# Designing a nanobody against a DsrE family protein

The target is a DsrE family protein from Sphingosinicellaceae.

Target sequence: MPGLLLIVTDTGGERFNAAMELAAATAALGRPVALLLRGPAILDLARKPVADALSTLHELGAHIAACQTAMATHHLAADQLPDGVEPLGMIAFLSGRSDWQTLLI

Starting nanobody, numbered sequentially along the chain: DVQLVESGGGLVHPGGSLRLSCAASGRDPSKPAMGWFRQAPGKDREFVAAIVKRKGKTYYADSVQGRFTISRDNDKNSVYLQMNSLKPEDTAVYYCAARPPSRRNSGGEQELYWGRGTQVTVSS

Modelled complex:
Amino acid sequence: MPGLLLIVTDTGGERFNAAMELAAATAALGRPVALLLRGPAILDLARKPVADALSTLHELGAHIAACQTAMATHHLAADQLPDGVEPLGMIAFLSGRSDWQTLLI
Amino acid sequence: DVQLVESGGGLVHPGGSLRLSCAASGRDPSKPAMGWFRQAPGKDREFVAAIVKRKGKTYYADSVQGRFTISRDNDKNSVYLQMNSLKPEDTAVYYCAARPPSRRNSGGEQELYWGRGTQVTVSS
């Protein structure tokens, strides 16, 4: 079943808020959802608005990943990730999802 | 790993009410997001309502908004669907669904678990 795939580059502003609402609604409708935070966006994982949004997606069964390259660049270890966030490379994240609807935000 | 048992279906006249219940059990200690889908004869299964634990956030299909209320008893790991102002077009088999939260190192998104369904018939 094709799902919704989100690649998050920026967690600021209304675009991120709208994307999180879309992802949650999509997951609630029963579609698979996968989300990857990349680049500097991984530094926002502990910010309350971001953590709250990701926790909701986690409860809805979405796959949430932090880009391994970004983690290495910013010295973020796997044990520092919030519950439900998995370290993953971009290629592994995209694998098997070529027919998914993809949003870059 | 999650088993779902629905109850509360039946026959009711238009304008009437029913309350569906769904109990979740299994080995998963996390509390899944839970919801209801329905399937009328000859139609695709459609979303009805869902609820998550976090802040009790709820989601409804447009066709049931304002008439149906989903609620959750976290202690019993159960979800309920209060159906008011029932119409003949609400006639369907109602399925409880659950999706456990993703676990760390799970390798992917979680699949939906389904109950066996309960029949709701709204007829004059």

None of these binders has been made or tested, so all structures and binding effects are predictions.

## Design 1

Problem: What do P101->S and N105->S, both in the binder's CDR3, do together?

Solution: They are predicted to weaken binding and are dropped. P101 rests against target H58 and E59, while N105 only grazes target E86. The variant cannot be placed reliably on the target, and this design does not separate the two effects.

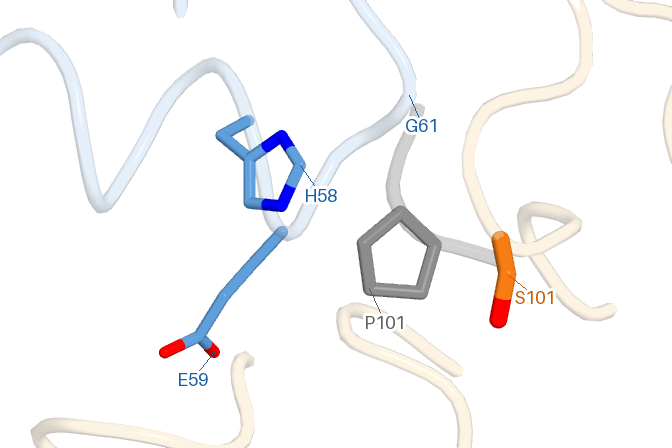
P101->S laid onto the earlier pose near target H58, E59 and G61, with the old side chain gray, the new one orange and target residues blue. Only one of the repeated predictions is pictured each time, with dashes for its possible hydrogen bonds; the text counts only contacts that most of the models share.

## Design 2

Problem: How does V52->Y in the binder's CDR2 fare?

Solution: It ranks lower, so valine stays. V52 makes a hydrophobic contact with target L60, and with tyrosine the binding position becomes uncertain. The ring may be too large for this space.

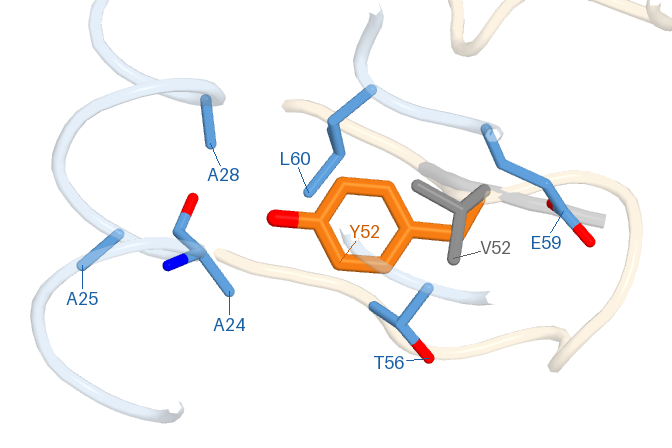
V52->Y laid onto the earlier pose near target A28, T56, E59 and L60.

## Design 3

Problem: What follows from R103->N in CDR3?

Solution: Predicted binding is about the same, and the change is not kept. R103 only brushes target H58, and asparagine finds no lasting partner. Elsewhere, binder G107 gains a backbone hydrogen bond to target R97, while losses include the salt bridge from binder E109 to that residue.

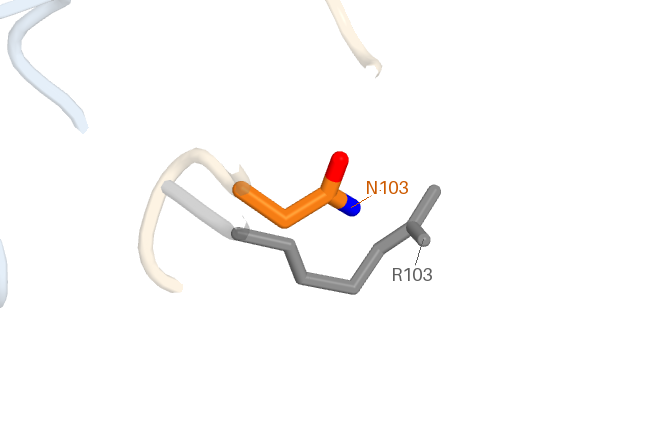
R103->N, with no target residue close enough to be drawn.

## Design 4

Problem: What happens with R99->K and G107->Y in CDR3?

Solution: The pair is predicted to be harmful and is discarded. R99 hydrogen-bonds to the target backbone at A27, G30, R31 and L60, whereas G107 has no stable contact. No dependable complex emerges for the variant. Lysine keeps the charge but lacks arginine's flat hydrogen-bonding group, which may matter, although the tyrosine could also be responsible.

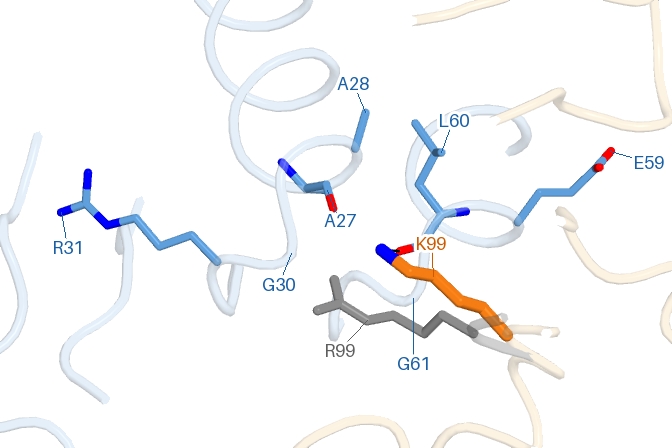
R99->K among target A27, G30, R31, L60 and G61.

## Design 5

Problem: How do R99->D and N105->K affect the binder?

Solution: Predicted binding is weaker, and neither is kept. The short, negative aspartate seems poorly suited to the target backbone carbonyls that R99 reaches. With the docking uncertain and a new lysine at a position near target E86, the cause is not isolated.

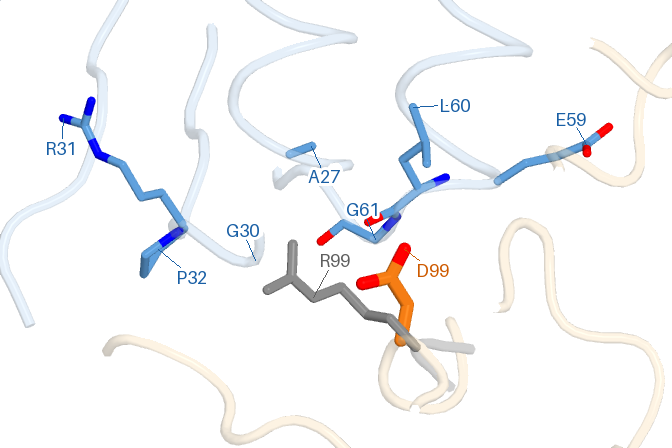
R99->D laid onto the earlier pose near target A27, G30, R31 and L60.

## Design 6

Problem: What comes of G107->N and G108->D in CDR3?

Solution: They are predicted to be harmless but bring no gain, so the glycines stay. N107 has no regular partner, and D108 only skims target R97. Binder A33 and R104 gain backbone hydrogen bonds, perhaps offsetting those lost between binder S102 and target H58.

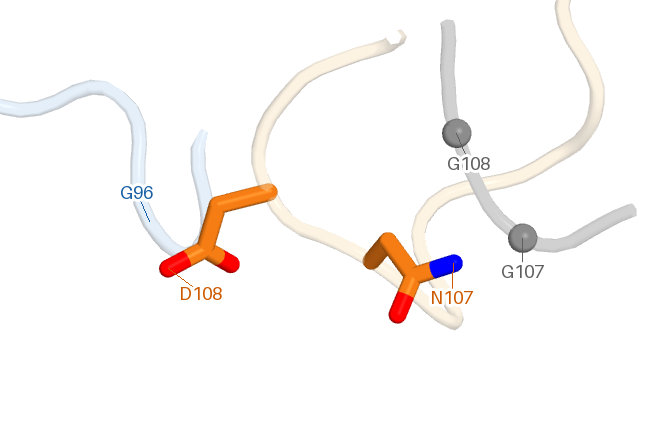
G107->N and G108->D near target G96, with the old binder laid onto the new pose.

## Design 7

Problem: What is the effect of Y59->Q in CDR2 with G107->E in CDR3?

Solution: The combination is predicted to diminish binding and is set aside. Binder Y59 lies against target A24 and A28, a nonpolar patch that glutamine would probably cover less well. The variant has no clear placement, and the glutamate may share the blame.

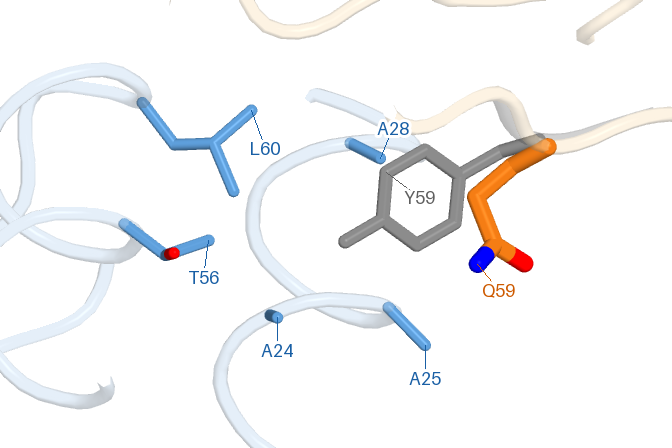
Y59->Q laid onto the earlier pose near target A24, A28 and L60.

## Design 8

Problem: Where do the binder changes K53->R and R104->M lead?

Solution: The design ranks about level with the best design so far and does not replace it. Position 53 keeps its backbone hydrogen bond to target E59. Where R104 has only glancing contacts, methionine settles against target H63, L88 and F93. Losses elsewhere, including binder P101's contact with target E59, may cancel any benefit.

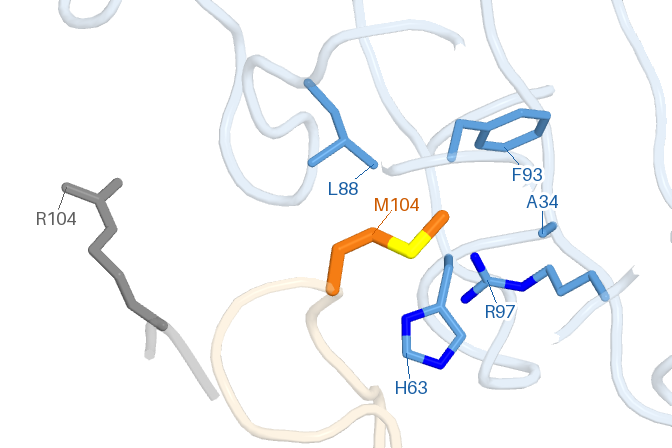
R104->M near target H63, L88 and F93, with the old binder laid onto the new pose.

## Design 9

Problem: What does A33->V in CDR1 do?

Solution: It is predicted to weaken binding, so alanine remains. A33 sits against target L60, and the valine variant has no trustworthy pose. A branched side chain may crowd this close contact.

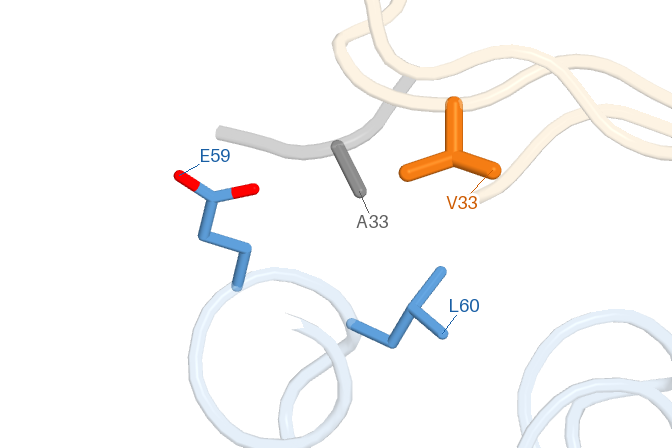
A33->V beside target E59 and L60.

## Design 10

Problem: How does the binder respond to A33->P?

Solution: This design ranks lower and is dropped. Alanine's contact with target L60 gives way to an uncertain fit. Proline adds bulk, restricts the backbone and removes its NH donor, any of which could interfere here.

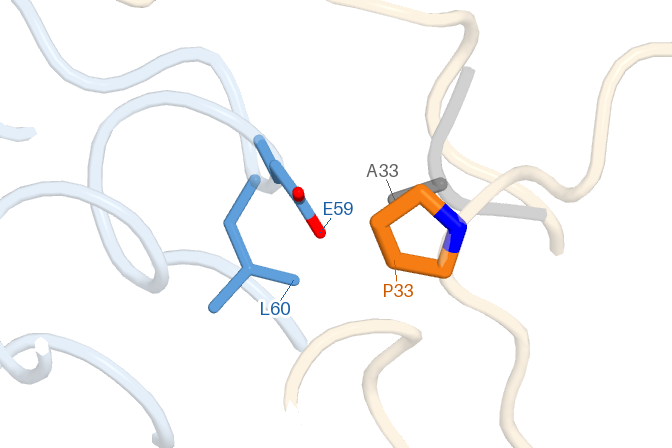
A33->P beside target E59 and L60.

## Design 11

Problem: What happens with the single binder change R99->I?

Solution: It is predicted to be harmful, and arginine stays. The variant's position on the target is unresolved. Isoleucine's side chain cannot donate the hydrogen bonds that R99 makes to the target backbone, a plausible reason for the loss.

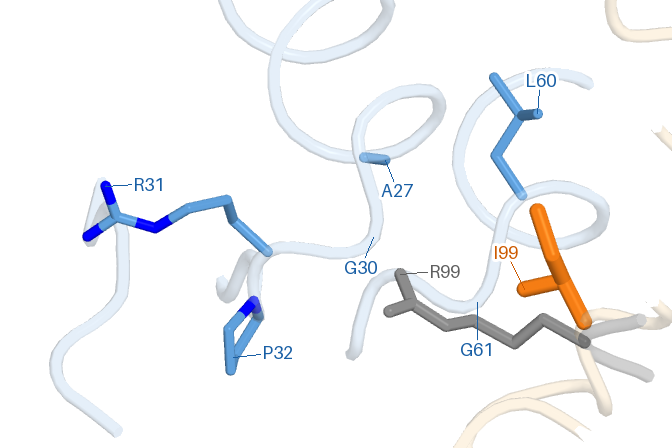
R99->I among target A27, G30, R31 and L60.

## Design 12

Problem: What does N105->S in CDR3 do on its own?

Solution: It is predicted to strengthen binding, giving a new best design so far. Where asparagine hardly reaches target E86, S105 hydrogen-bonds to it through the backbone. Binder R104 gains hydrogen bonds to target E86 and A92, and binder A33 to target E59, while binder S102 loses its bonds to target H58. The smaller residue may let the loop settle differently. This also points to P101->S as the liability in design 1.

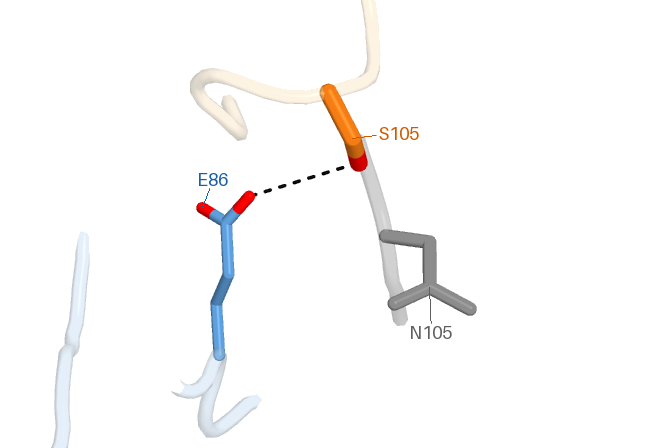
N105->S near target E86, with the old binder laid onto the new pose.

## Design 13

Problem: With S105 carried forward, how does the binder change P101->T fare?

Solution: Predicted binding is much weaker, so proline is retained. P101 leans on target H58, and the threonine variant cannot be docked with confidence. Proline's rigidity probably helps shape CDR3, which would also fit the serine result.

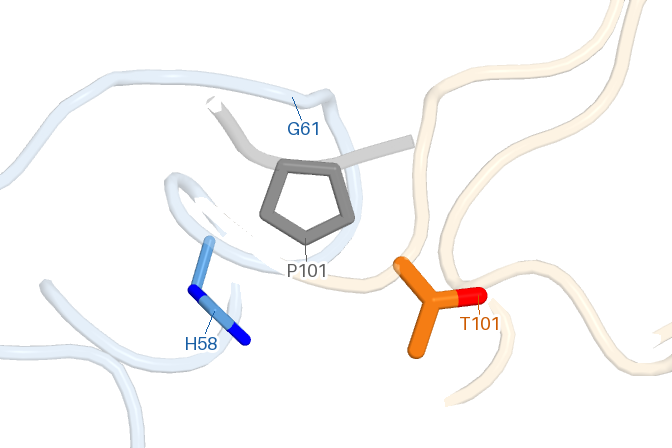
P101->T laid onto the earlier pose near target H58 and G61.

## Design 14

Problem: What follows from Y59->V in CDR2?

Solution: The design ranks far lower and is discarded. In the best design so far, the tyrosine spans target A24, A28 and L60. Valine yields no reliable pose, suggesting that a small hydrophobic group cannot replace the broad ring.

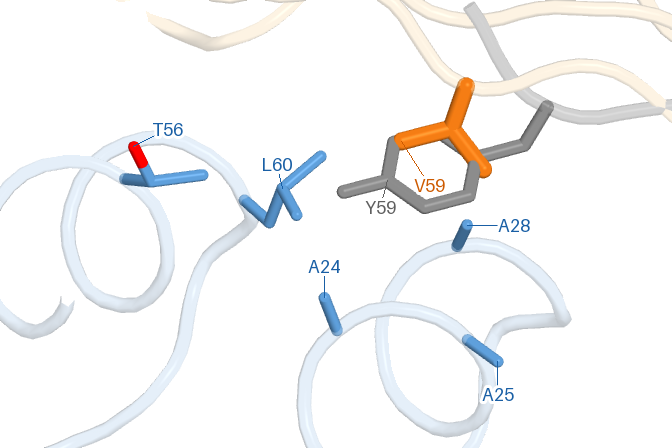
Y59->V facing target A24, A28 and L60.

## Design 15

Problem: What is the effect of S105->W in CDR3?

Solution: It is predicted to diminish binding, and serine stays. The S105 backbone bonds to target E86, whereas the tryptophan variant's placement is doubtful. A bulky ring may stop the loop from approaching so closely.

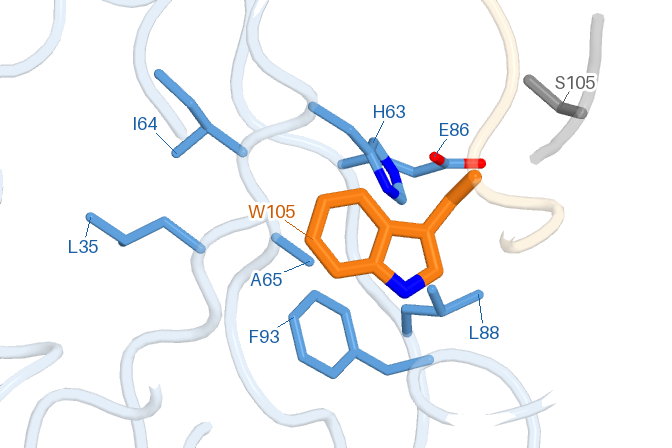
S105->W laid onto the earlier pose near target H63, E86, L88 and F93.

## Design 16

Problem: How does R99->L affect the binder?

Solution: It is predicted to weaken binding greatly and is not kept. R99 now hydrogen-bonds to the backbone of target G30 and lies against target G30 and G61. Leucine gives no convincing complex. As with isoleucine, a side chain with no hydrogen-bond donor seems inadequate here.

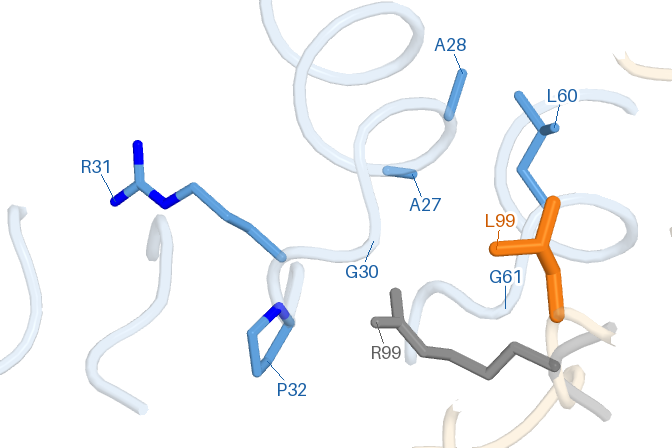
R99->L among target A27, G30, L60 and G61.

## Design 17

Problem: What comes of R54->F in CDR2?

Solution: It is predicted to boost binding and joins S105 in the best design so far. Arginine forms a salt bridge with target D52 but also sits near the positive target K48. Phenylalanine keeps the packing against target D52 and S55 and the backbone hydrogen bond to target E59. Relief from charge repulsion may outweigh the lost salt bridge.

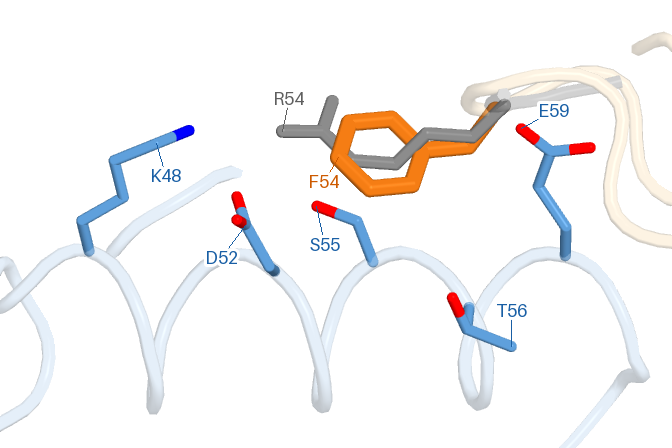
R54->F beside target K48, D52, S55 and E59.

## Design 18

Problem: What does K53->R alone do in the binder carrying F54 and S105?

Solution: Predicted binding is essentially unchanged, so lysine stays. Both residues bond to target E59 through their backbone, which probably explains why the swap matters little.

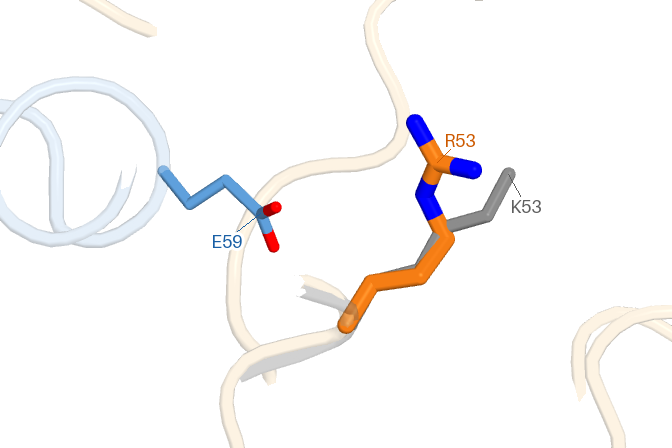
K53->R next to target E59.

## Design 19

Problem: What happens when the binder takes K53->R together with R99->W?

Solution: Predicted binding is much stronger, and both changes are kept. Since K53->R alone is neutral and its contact is unchanged, tryptophan is the likely cause. R99 contacts target G30 and G61, whereas W99 lies against target A28 and L60 and hydrogen-bonds to the backbone of target A27. Its flat ring offers both nonpolar surface and an NH donor, which may set it apart from the other replacements. Binder Q110 also gains a hydrogen bond to the target L60 backbone, although binder P101 loses its contact with target H58, and binder S105 its bond to target E86.

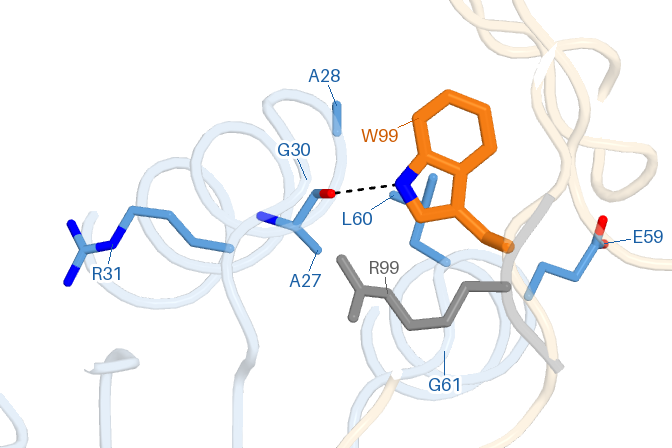
R99->W among target A27, A28, G30, L60 and G61.

## What this target wants from a binder

Design 19 is the best overall. It carries K53->R, R54->F, R99->W and N105->S and ranks far higher than the start, with a moderately confident predicted interface.

Final sequence: DVQLVESGGGLVHPGGSLRLSCAASGRDPSKPAMGWFRQAPGKDREFVAAIVRFKGKTYYADSVQGRFTISRDNDKNSVYLQMNSLKPEDTAVYYCAAWPPSRRSSGGEQELYWGRGTQVTVSS

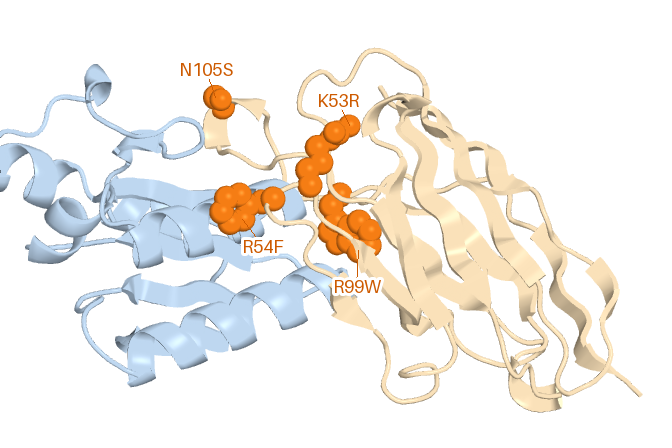
The final complex, with the target pale blue, the binder pale orange and the side chains that differ from the start as orange spheres.

The predictions favor covering the target's nonpolar helical patch of A24, A28, L29 and L60. The binder does this with compact A33 and V52, aromatic Y59 and W99, and framework F37 and F47, which are never varied. Position 99 appears to need a large, flat side chain that can donate a hydrogen bond, with tryptophan ahead of arginine.

Around this core, the predictions favor uncharged phenylalanine at binder position 54 near target K48, proline at binder position 101 and a small serine at 105. Lysine and arginine serve about equally at 53. In the final model, binder R104 lies against target H63 and L88, and binder E109 pairs with target R97, though neither is shown to be essential.

The changes to avoid in the binder, according to the predictions, are added bulk at 33, 52 or 105, loss of the ring at 59 or the proline at 101, and purely aliphatic side chains at 99.